Side-chain changes in a minibinder against an archaeal YbaK-domain protein

The target was an archaeal protein containing a YbaK/aminoacyl-tRNA synthetase-associated domain. Its site combined hydrophobic side chains, exposed backbone and charged residues.

Target sequence: MLEDFIGVNGLKAKLFEVSSRVVSVKDVGEKVGIPSEDNAKSLLFITPENTPVLAVVLGHTRVDTKKLKSVLGVKDVRLAEPREVLEITGYEVGGVPPVSVYGVKTLLDKQVTKKDLVVCGGGDTMHLLKISPKEIIEHNEEISVEDIAKE

Starting binder, 69 residues: QNLPEIEDFSEDDANRVREAFKEAYKKDPYLSDFKPELMQAISEILGVTDEKQVESLYNAFLLDFMQSQ

Structure prediction before any mutation:
């Protein structure tokens, strides 16, 4: 899925293997040595209408659900459960990349767009993806840049 | 609707719930099979019996916990 997506679309993004399982921003920082400000995390939210939304923010920040609800025009959101993440995205929790997620609206936090490159989920717990925000924006069907994070 | 927030409870009680999440996370970093156990812990520690309120608190604690990882 992700590796084929990179090849077919001619992305400059690089998929790389890690030596131990990484499932969180803390794991990437502690086990791989990549600081949270250079990490982009993908969090899947579900609206009351059962619409999935992928929020992409820097690892040292948090998704601000008040901002998220306002941008989406909805009264509530919840974090998707692990089963829902796999079923909806095709990737395990902790491995969801910011591209190659079909049928899901993506909200990219504006702070991410300020980075030259970010490291993010690489499709499973043994891989990471190094990618530019420009490629994230260019290779998503439904994406917008929004203000959705807080420190 | 009068859904409770984490801030409505004492720091001690909220921290007891967070410890339950930490213990479950050690066993499974996705918390895949722990939702009923964690909802029960929330109900017992916070004294909340309404199922919708307990589930709302579960969602709030889950988001807070997972973003701190």
């Amino acid at each position: 899925m992700l590796e084929d997506f990179i090849g077919v679309n001619g992305l400059k993004a690089k998929l790389f293997e890690v030596s131990s399982r990484v499932v969180s921003v803390k794991d990437v920082g502690e086990k791989v040595g990549i600081p949270s400000e250079d990490n982009a995390k993908s969090l899947l939210f579900i609206t009351p209408e059962n619409t999935p939304v992928l929020a992409v923010v820097l690892g040292h920040t948090r998704v601000d659900t008040k901002k998220l609800k306002s941008v989406l025009g909805v009264k509530d959101v919840r974090l998707a459960e692990p089963r829902e993440v796999l079923e909806i995205t095709g990737y395990e929790v902790g491995g969801v990349p910011p591209v190659s997620v079909y049928g899901v609206k993506t909200l990219l936090d504006k702070q991410v767009t300020k980075k030259d490159l970010v490291v993010c989920g690489g499709g499973d717990t043994m891989h990471l993806l190094k990618i530019s925000p420009k490629e994230i924006i260019e290779h998503n069907e439904e994406i917008s840049v929004e203000d959705i994070a807080k420190e | 609707q009068n859904l409770p927030e984490i801030e409505d409870f004492s720091e001690d009680d909220a921290n007891r719930v967070r410890e339950a999440f930490k213990e479950a996370y050690k066993k499974d970093p996705y918390l895949s099979d722990f939702k009923p156990e964690l909802m029960q812990a929330i109900s017992e520690i916070l004294g909340v019996t309404d199922e919708k309120q307990v589930e709302s608190l579960y969602n709030a604690f889950l988001l807070d916990f997972m973003q701190s990882q």

All structures and binding outcomes here were computed, and none was measured in an assay.

Initially, the binder's third helix lay against target L43, F45 and L79, while binder P29 and Y30, in a loop, met target V23. Binder K35 and D64 formed salt bridges with target E81 and R62, respectively. Each variant was compared with the parent sequence, meaning the best design up to that point.

1. The L62Y variant was predicted to bind tighter than the parent sequence. In the binder's third helix, leucine had rested against target L79. Tyrosine kept that contact and added a hydrogen bond to the backbone of target A80, the likely source of the gain. L62Y was carried forward.

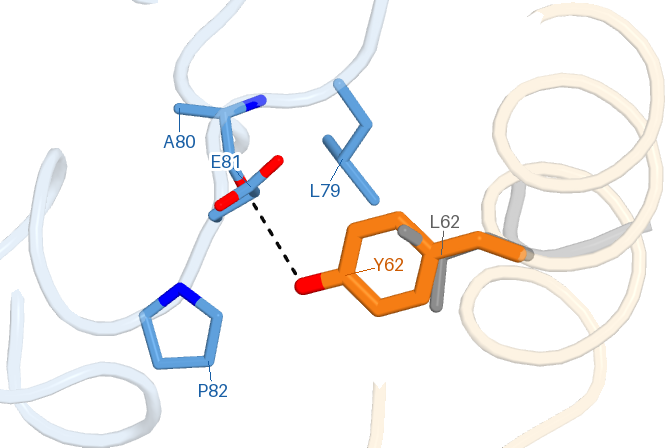
Binder L62Y near target L79, A80, E81 and P82, with the old side chain gray, the new one orange and target residues blue. The close-ups each come from a single predicted structure, whose polar contacts are dashed; some don't hold up in repeat predictions, and the text doesn't count them.

2. Y30V underperformed the parent sequence in the prediction. The loop tyrosine had touched target V23 and V93 and hydrogen-bonded to the V93 backbone, whereas the shorter valine made no lasting contact. New contacts appeared elsewhere, but binder K35 lost its salt bridge and Y62 its hydrogen bond, suggesting that Y30 helped seat the binder. Tyrosine stayed.

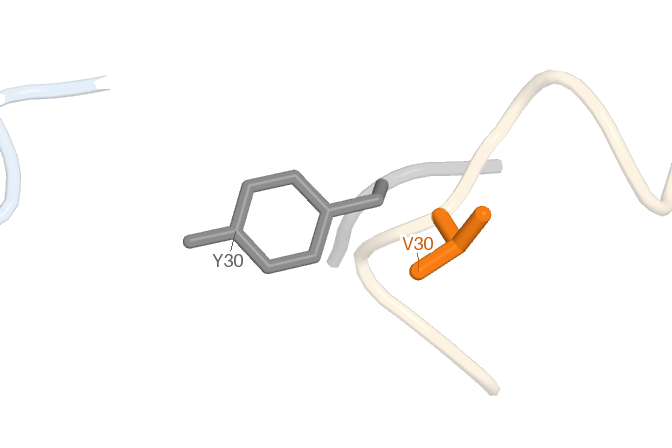
Binder Y30V, with the old binder laid onto the new pose and no target residue close enough to draw.

3. P29Y was expected to leave affinity about the same. Proline in this binder loop had touched target V23. Tyrosine reached target R21 as well, and binder S32 met target P82, but the extra contact apparently added little. The change was not adopted.

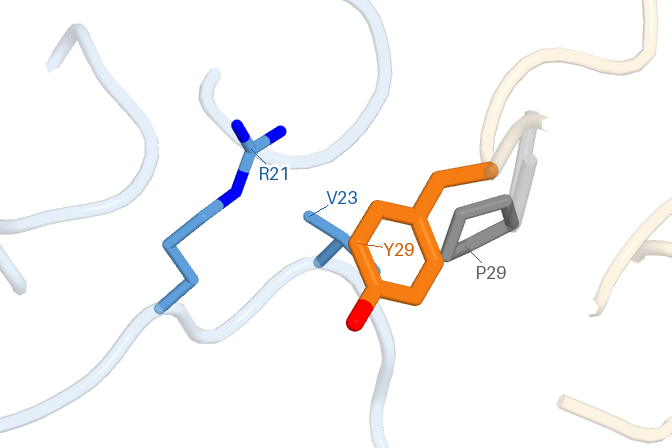
Binder P29Y beside target R21 and V23.

4. The Y25F+L63F variant was predicted to bind far more weakly. Binder Y25, in the first helix, had grazed target V23 and S24, and phenylalanine lost that touch. At binder position 63, the ring kept leucine's contacts with target F45 and L79 and added V63 and T65. These added contacts did not explain the drop, and neither change could be blamed alone. Both were discarded.

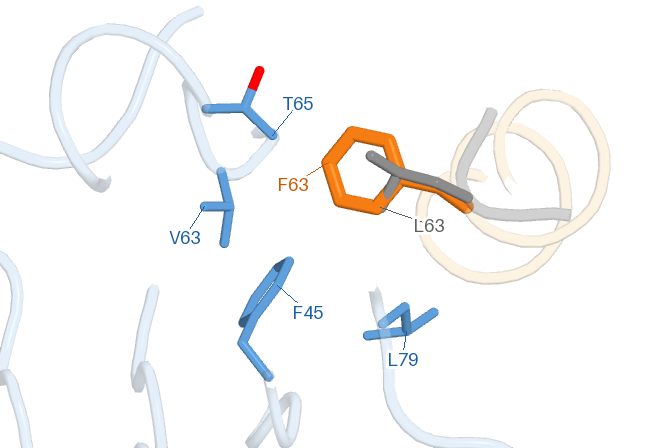
Binder L63F among target F45, V63, T65 and L79.

5. Y62M fell short of the parent sequence in modelled binding. Methionine only brushed target L79 and E81, and the hydrogen bond to target A80 was gone. Binder P29, Y30 and K35 also lost interactions. A flexible chain without a hydroxyl seemed a poor substitute for tyrosine, which stayed.

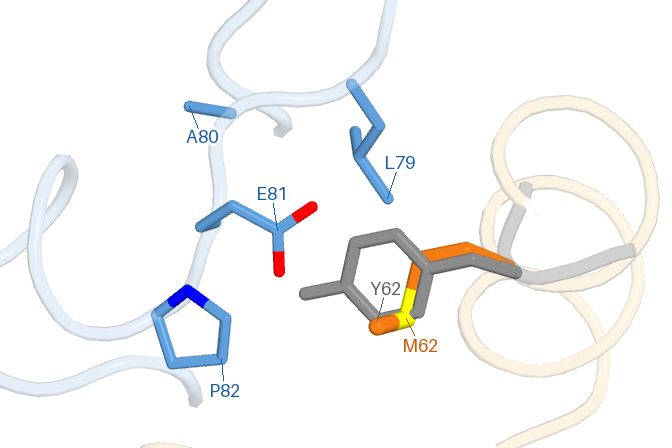
Binder Y62M near target L79, A80, E81 and P82.

6. P29Y+S68D was expected to raise affinity. Binder Y29 touched target V23, as proline had. At the end of the third helix, serine had made no stable contact, but D68 formed a salt bridge with target R62. Since P29Y alone had been neutral, the aspartate probably supplied the gain, though it was never tried alone. Both changes entered the parent sequence.

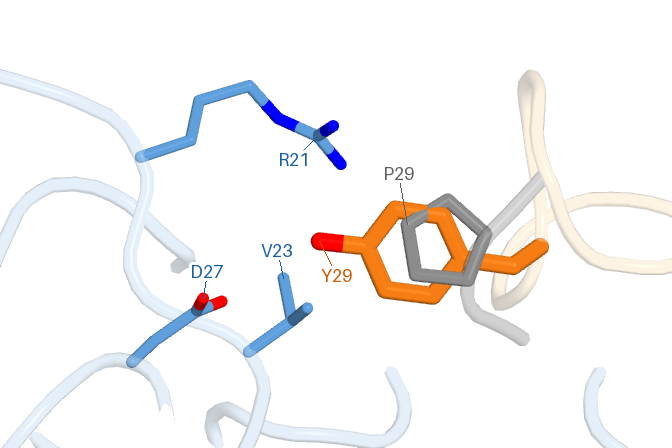
Binder P29Y near target R21, V23 and D27.

7. The S32D variant was predicted to bind tighter. Serine in the binder's second helix had only skimmed target P82. Aspartate lay against target P82 and R83, forming a salt bridge with R83 and a hydrogen bond to its backbone. Binder Y30 and D33 also engaged that arginine, and Y29 hydrogen-bonded to target E92. These gains apparently outweighed the like charge of nearby target E81 and the loss of binder Y58's contacts with it. S32D was kept.

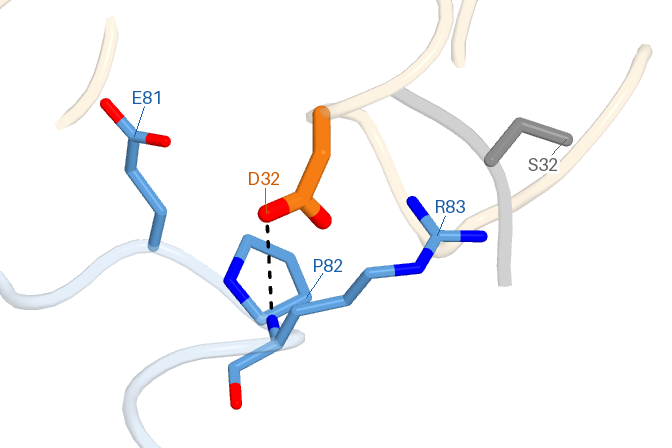
Binder S32D near target E81, P82 and R83, with the old binder laid onto the new pose.

8. Y62K fell far below the parent sequence in the prediction. Binder Y62 had covered target L79, A80 and E81 and hydrogen-bonded to A80. With lysine, the complex could not be modelled reliably, so its contacts were unknown. A flexible, charged chain may have been unable to replace the ring against target L79. The change was dropped.

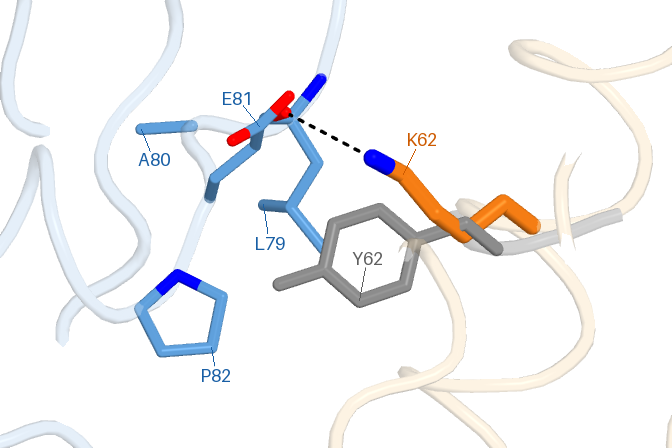
Binder Y62K near target L79, A80, E81 and P82.

9. F34Y+M39I was expected to leave affinity essentially intact. Neither position, both in the binder's second helix, held a contact with the target before or after. The salt bridge from binder D32 to target R83 disappeared without evident cost. Neither change was retained.

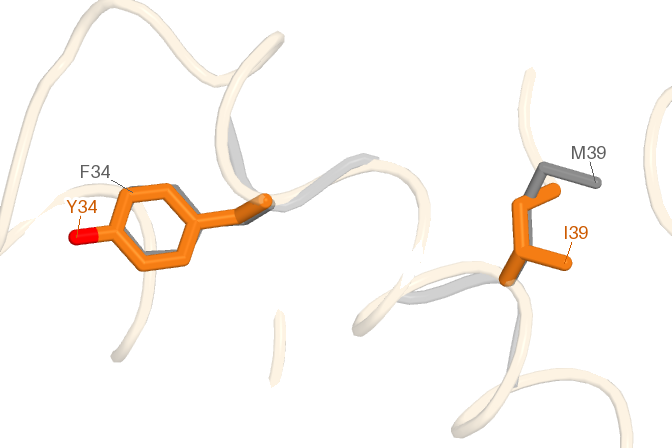
Binder F34Y+M39I, with no target residue close enough to draw.

10. The D28S variant and the parent sequence were predicted to bind about equally. Neither aspartate nor serine in this binder loop engaged the target. Neighboring Y29 lost its hydrogen bond to target E92, which suggested that the bond was dispensable. D28 stayed.

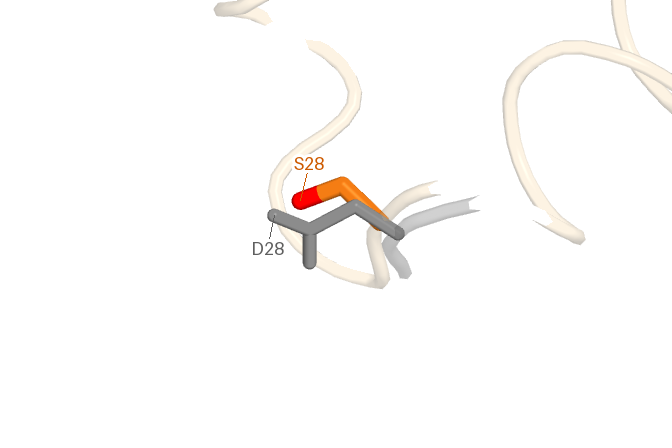
Binder D28S, with no target residue near enough to show.

11. Y30R+M66L underperformed the parent sequence by a wide predicted margin. Binder Y30 had lain against target P82, R83 and V93. Arginine kept only P82 of these, though it formed a salt bridge with target E92. Binder L66 touched target L79 as methionine had, while D32 and Y62 lost their hydrogen bonds to the target backbone. Losing the ring was a plausible cause, as with Y30V, but M66L could have contributed. Both were discarded.

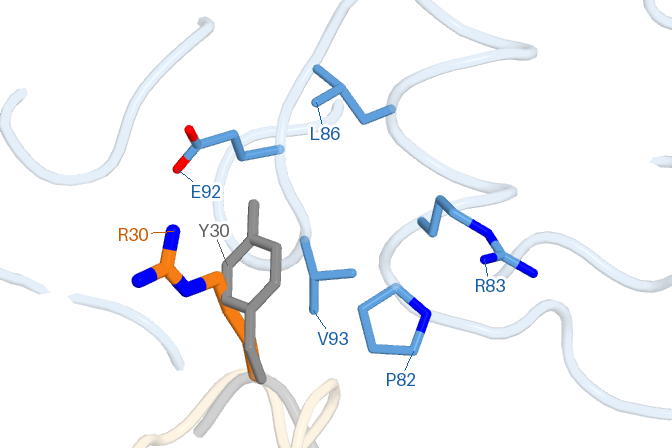
Binder Y30R near target P82, R83, L86, E92 and V93.

12. E55I was expected to lower affinity sharply. Neither residue at this position in the binder's third helix had a stable target contact, yet binder Y29 lost its bond to target E92, and Y30 left target P82 and R83. The effect may have been indirect, since no direct contact explained it. Glutamate stayed.

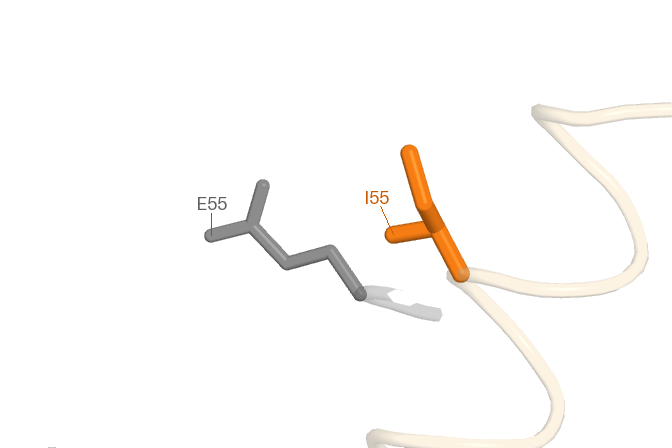
Binder E55I, with no target residue close enough to draw.

13. The Y29K+D32E variant was predicted to bind more weakly. Binder K29 gave up tyrosine's contacts with target V23, V93 and E92 and merely grazed target P82. Binder E32 preserved aspartate's bonds to target R83 but now touched the like-charged target E81. Binder Y30, K35 and Q69 lost contacts too. Either change could have been responsible, and neither was kept.

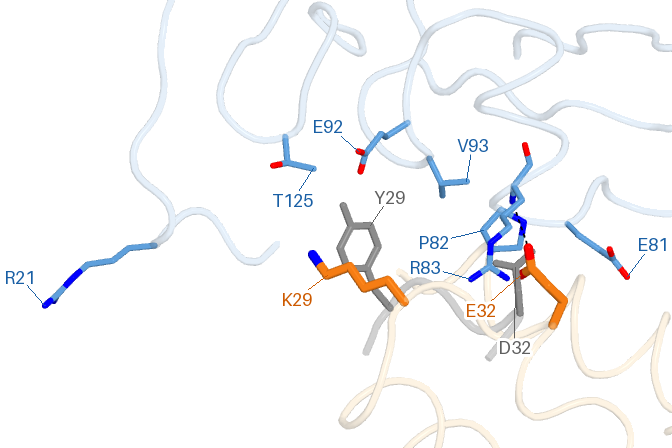
Binder Y29K+D32E near target R21, E81, P82, R83, E92 and V93.

14. D50S roughly matched the parent sequence in modelled binding. This binder loop position made no lasting target contact with either side chain, so its charge seemed to matter little. The parent sequence was unchanged.

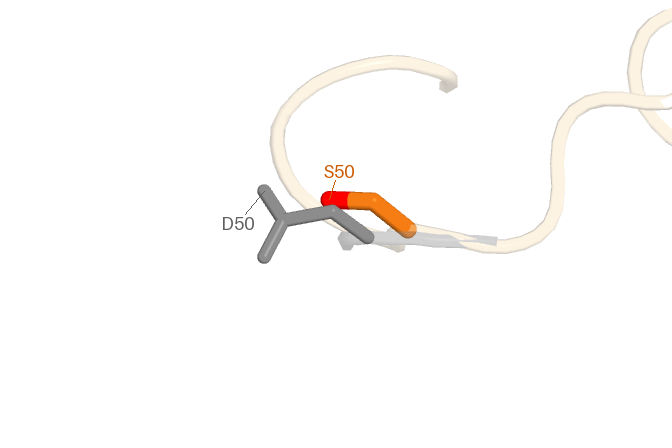
Binder D50S, with no target residue near enough to show.

15. Y62F was expected to lower affinity. Phenylalanine still touched target L79 and E81 but, lacking the hydroxyl, made no hydrogen bond to target A80. Binder Y58 picked up target E81, while Y29, Y30 and D32 lost interactions. Together with leucine, methionine and lysine, this suggested that the position needed the hydroxyl-bearing ring. Y62 stayed.

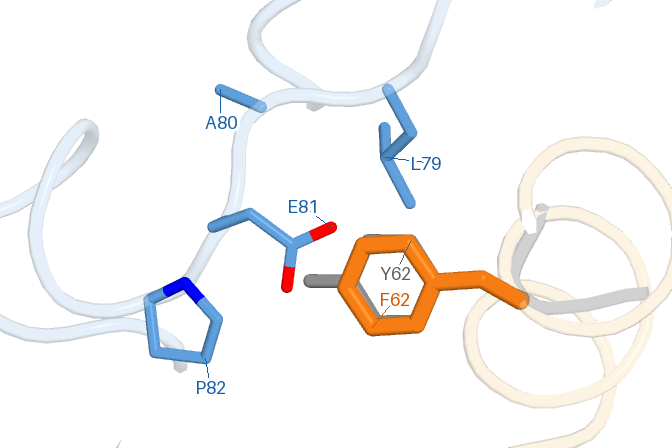
Binder Y62F near target L79, A80, E81 and P82.

16. The K35E variant was predicted to bind far more weakly. Lysine in the binder's second helix had formed a salt bridge with target E81. Glutamate put a negative charge there instead, probably turning attraction into repulsion beside an acid that already faced binder D32. New contacts between binder Y58 and target E81 did not compensate, and K35 was retained.

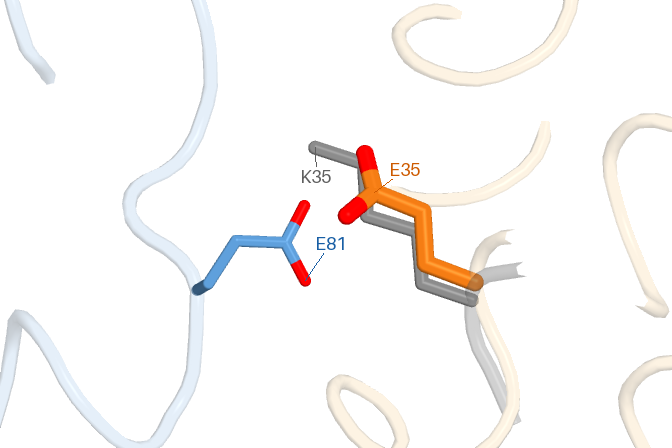
Binder K35E beside target E81.

The best design overall was variant 7, carrying P29Y+S32D+L62Y+S68D. It was predicted to bind far better than the starting binder, with a confidently modelled interface.

Final sequence: QNLPEIEDFSEDDANRVREAFKEAYKKDYYLDDFKPELMQAISEILGVTDEKQVESLYNAFYLDFMQDQ

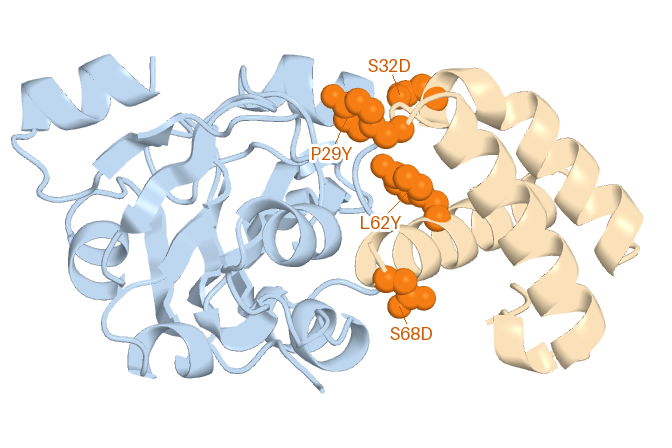
The final complex, with the target pale blue, the binder pale orange and side chains that differ from the start as orange spheres.

Against this target, the predictions favored tyrosine at binder position 62, covering target L79 and hydrogen-bonding to the A80 backbone, and at position 30, against target P82, R83 and V93. They favored complementary charges around these rings: binder K35 for target E81, D32 and D33 for target R83, and D64 and D68 for target R62. Binder L63, M66 and Q67 covered the hydrophobic patch of target F45, L79 and L43, although their individual contributions were not isolated. Position 29 accepted proline or tyrosine, and the changes tried at 28, 34, 39 and 50 made little difference.

The predictions disfavored replacing Y62 or Y30, placing an acid at position 35, and putting isoleucine at 55 despite its lack of target contact. Y25F+L63F, Y30R+M66L and Y29K+D32E were disfavored as pairs, showing that an added contact did not by itself bring better predicted binding.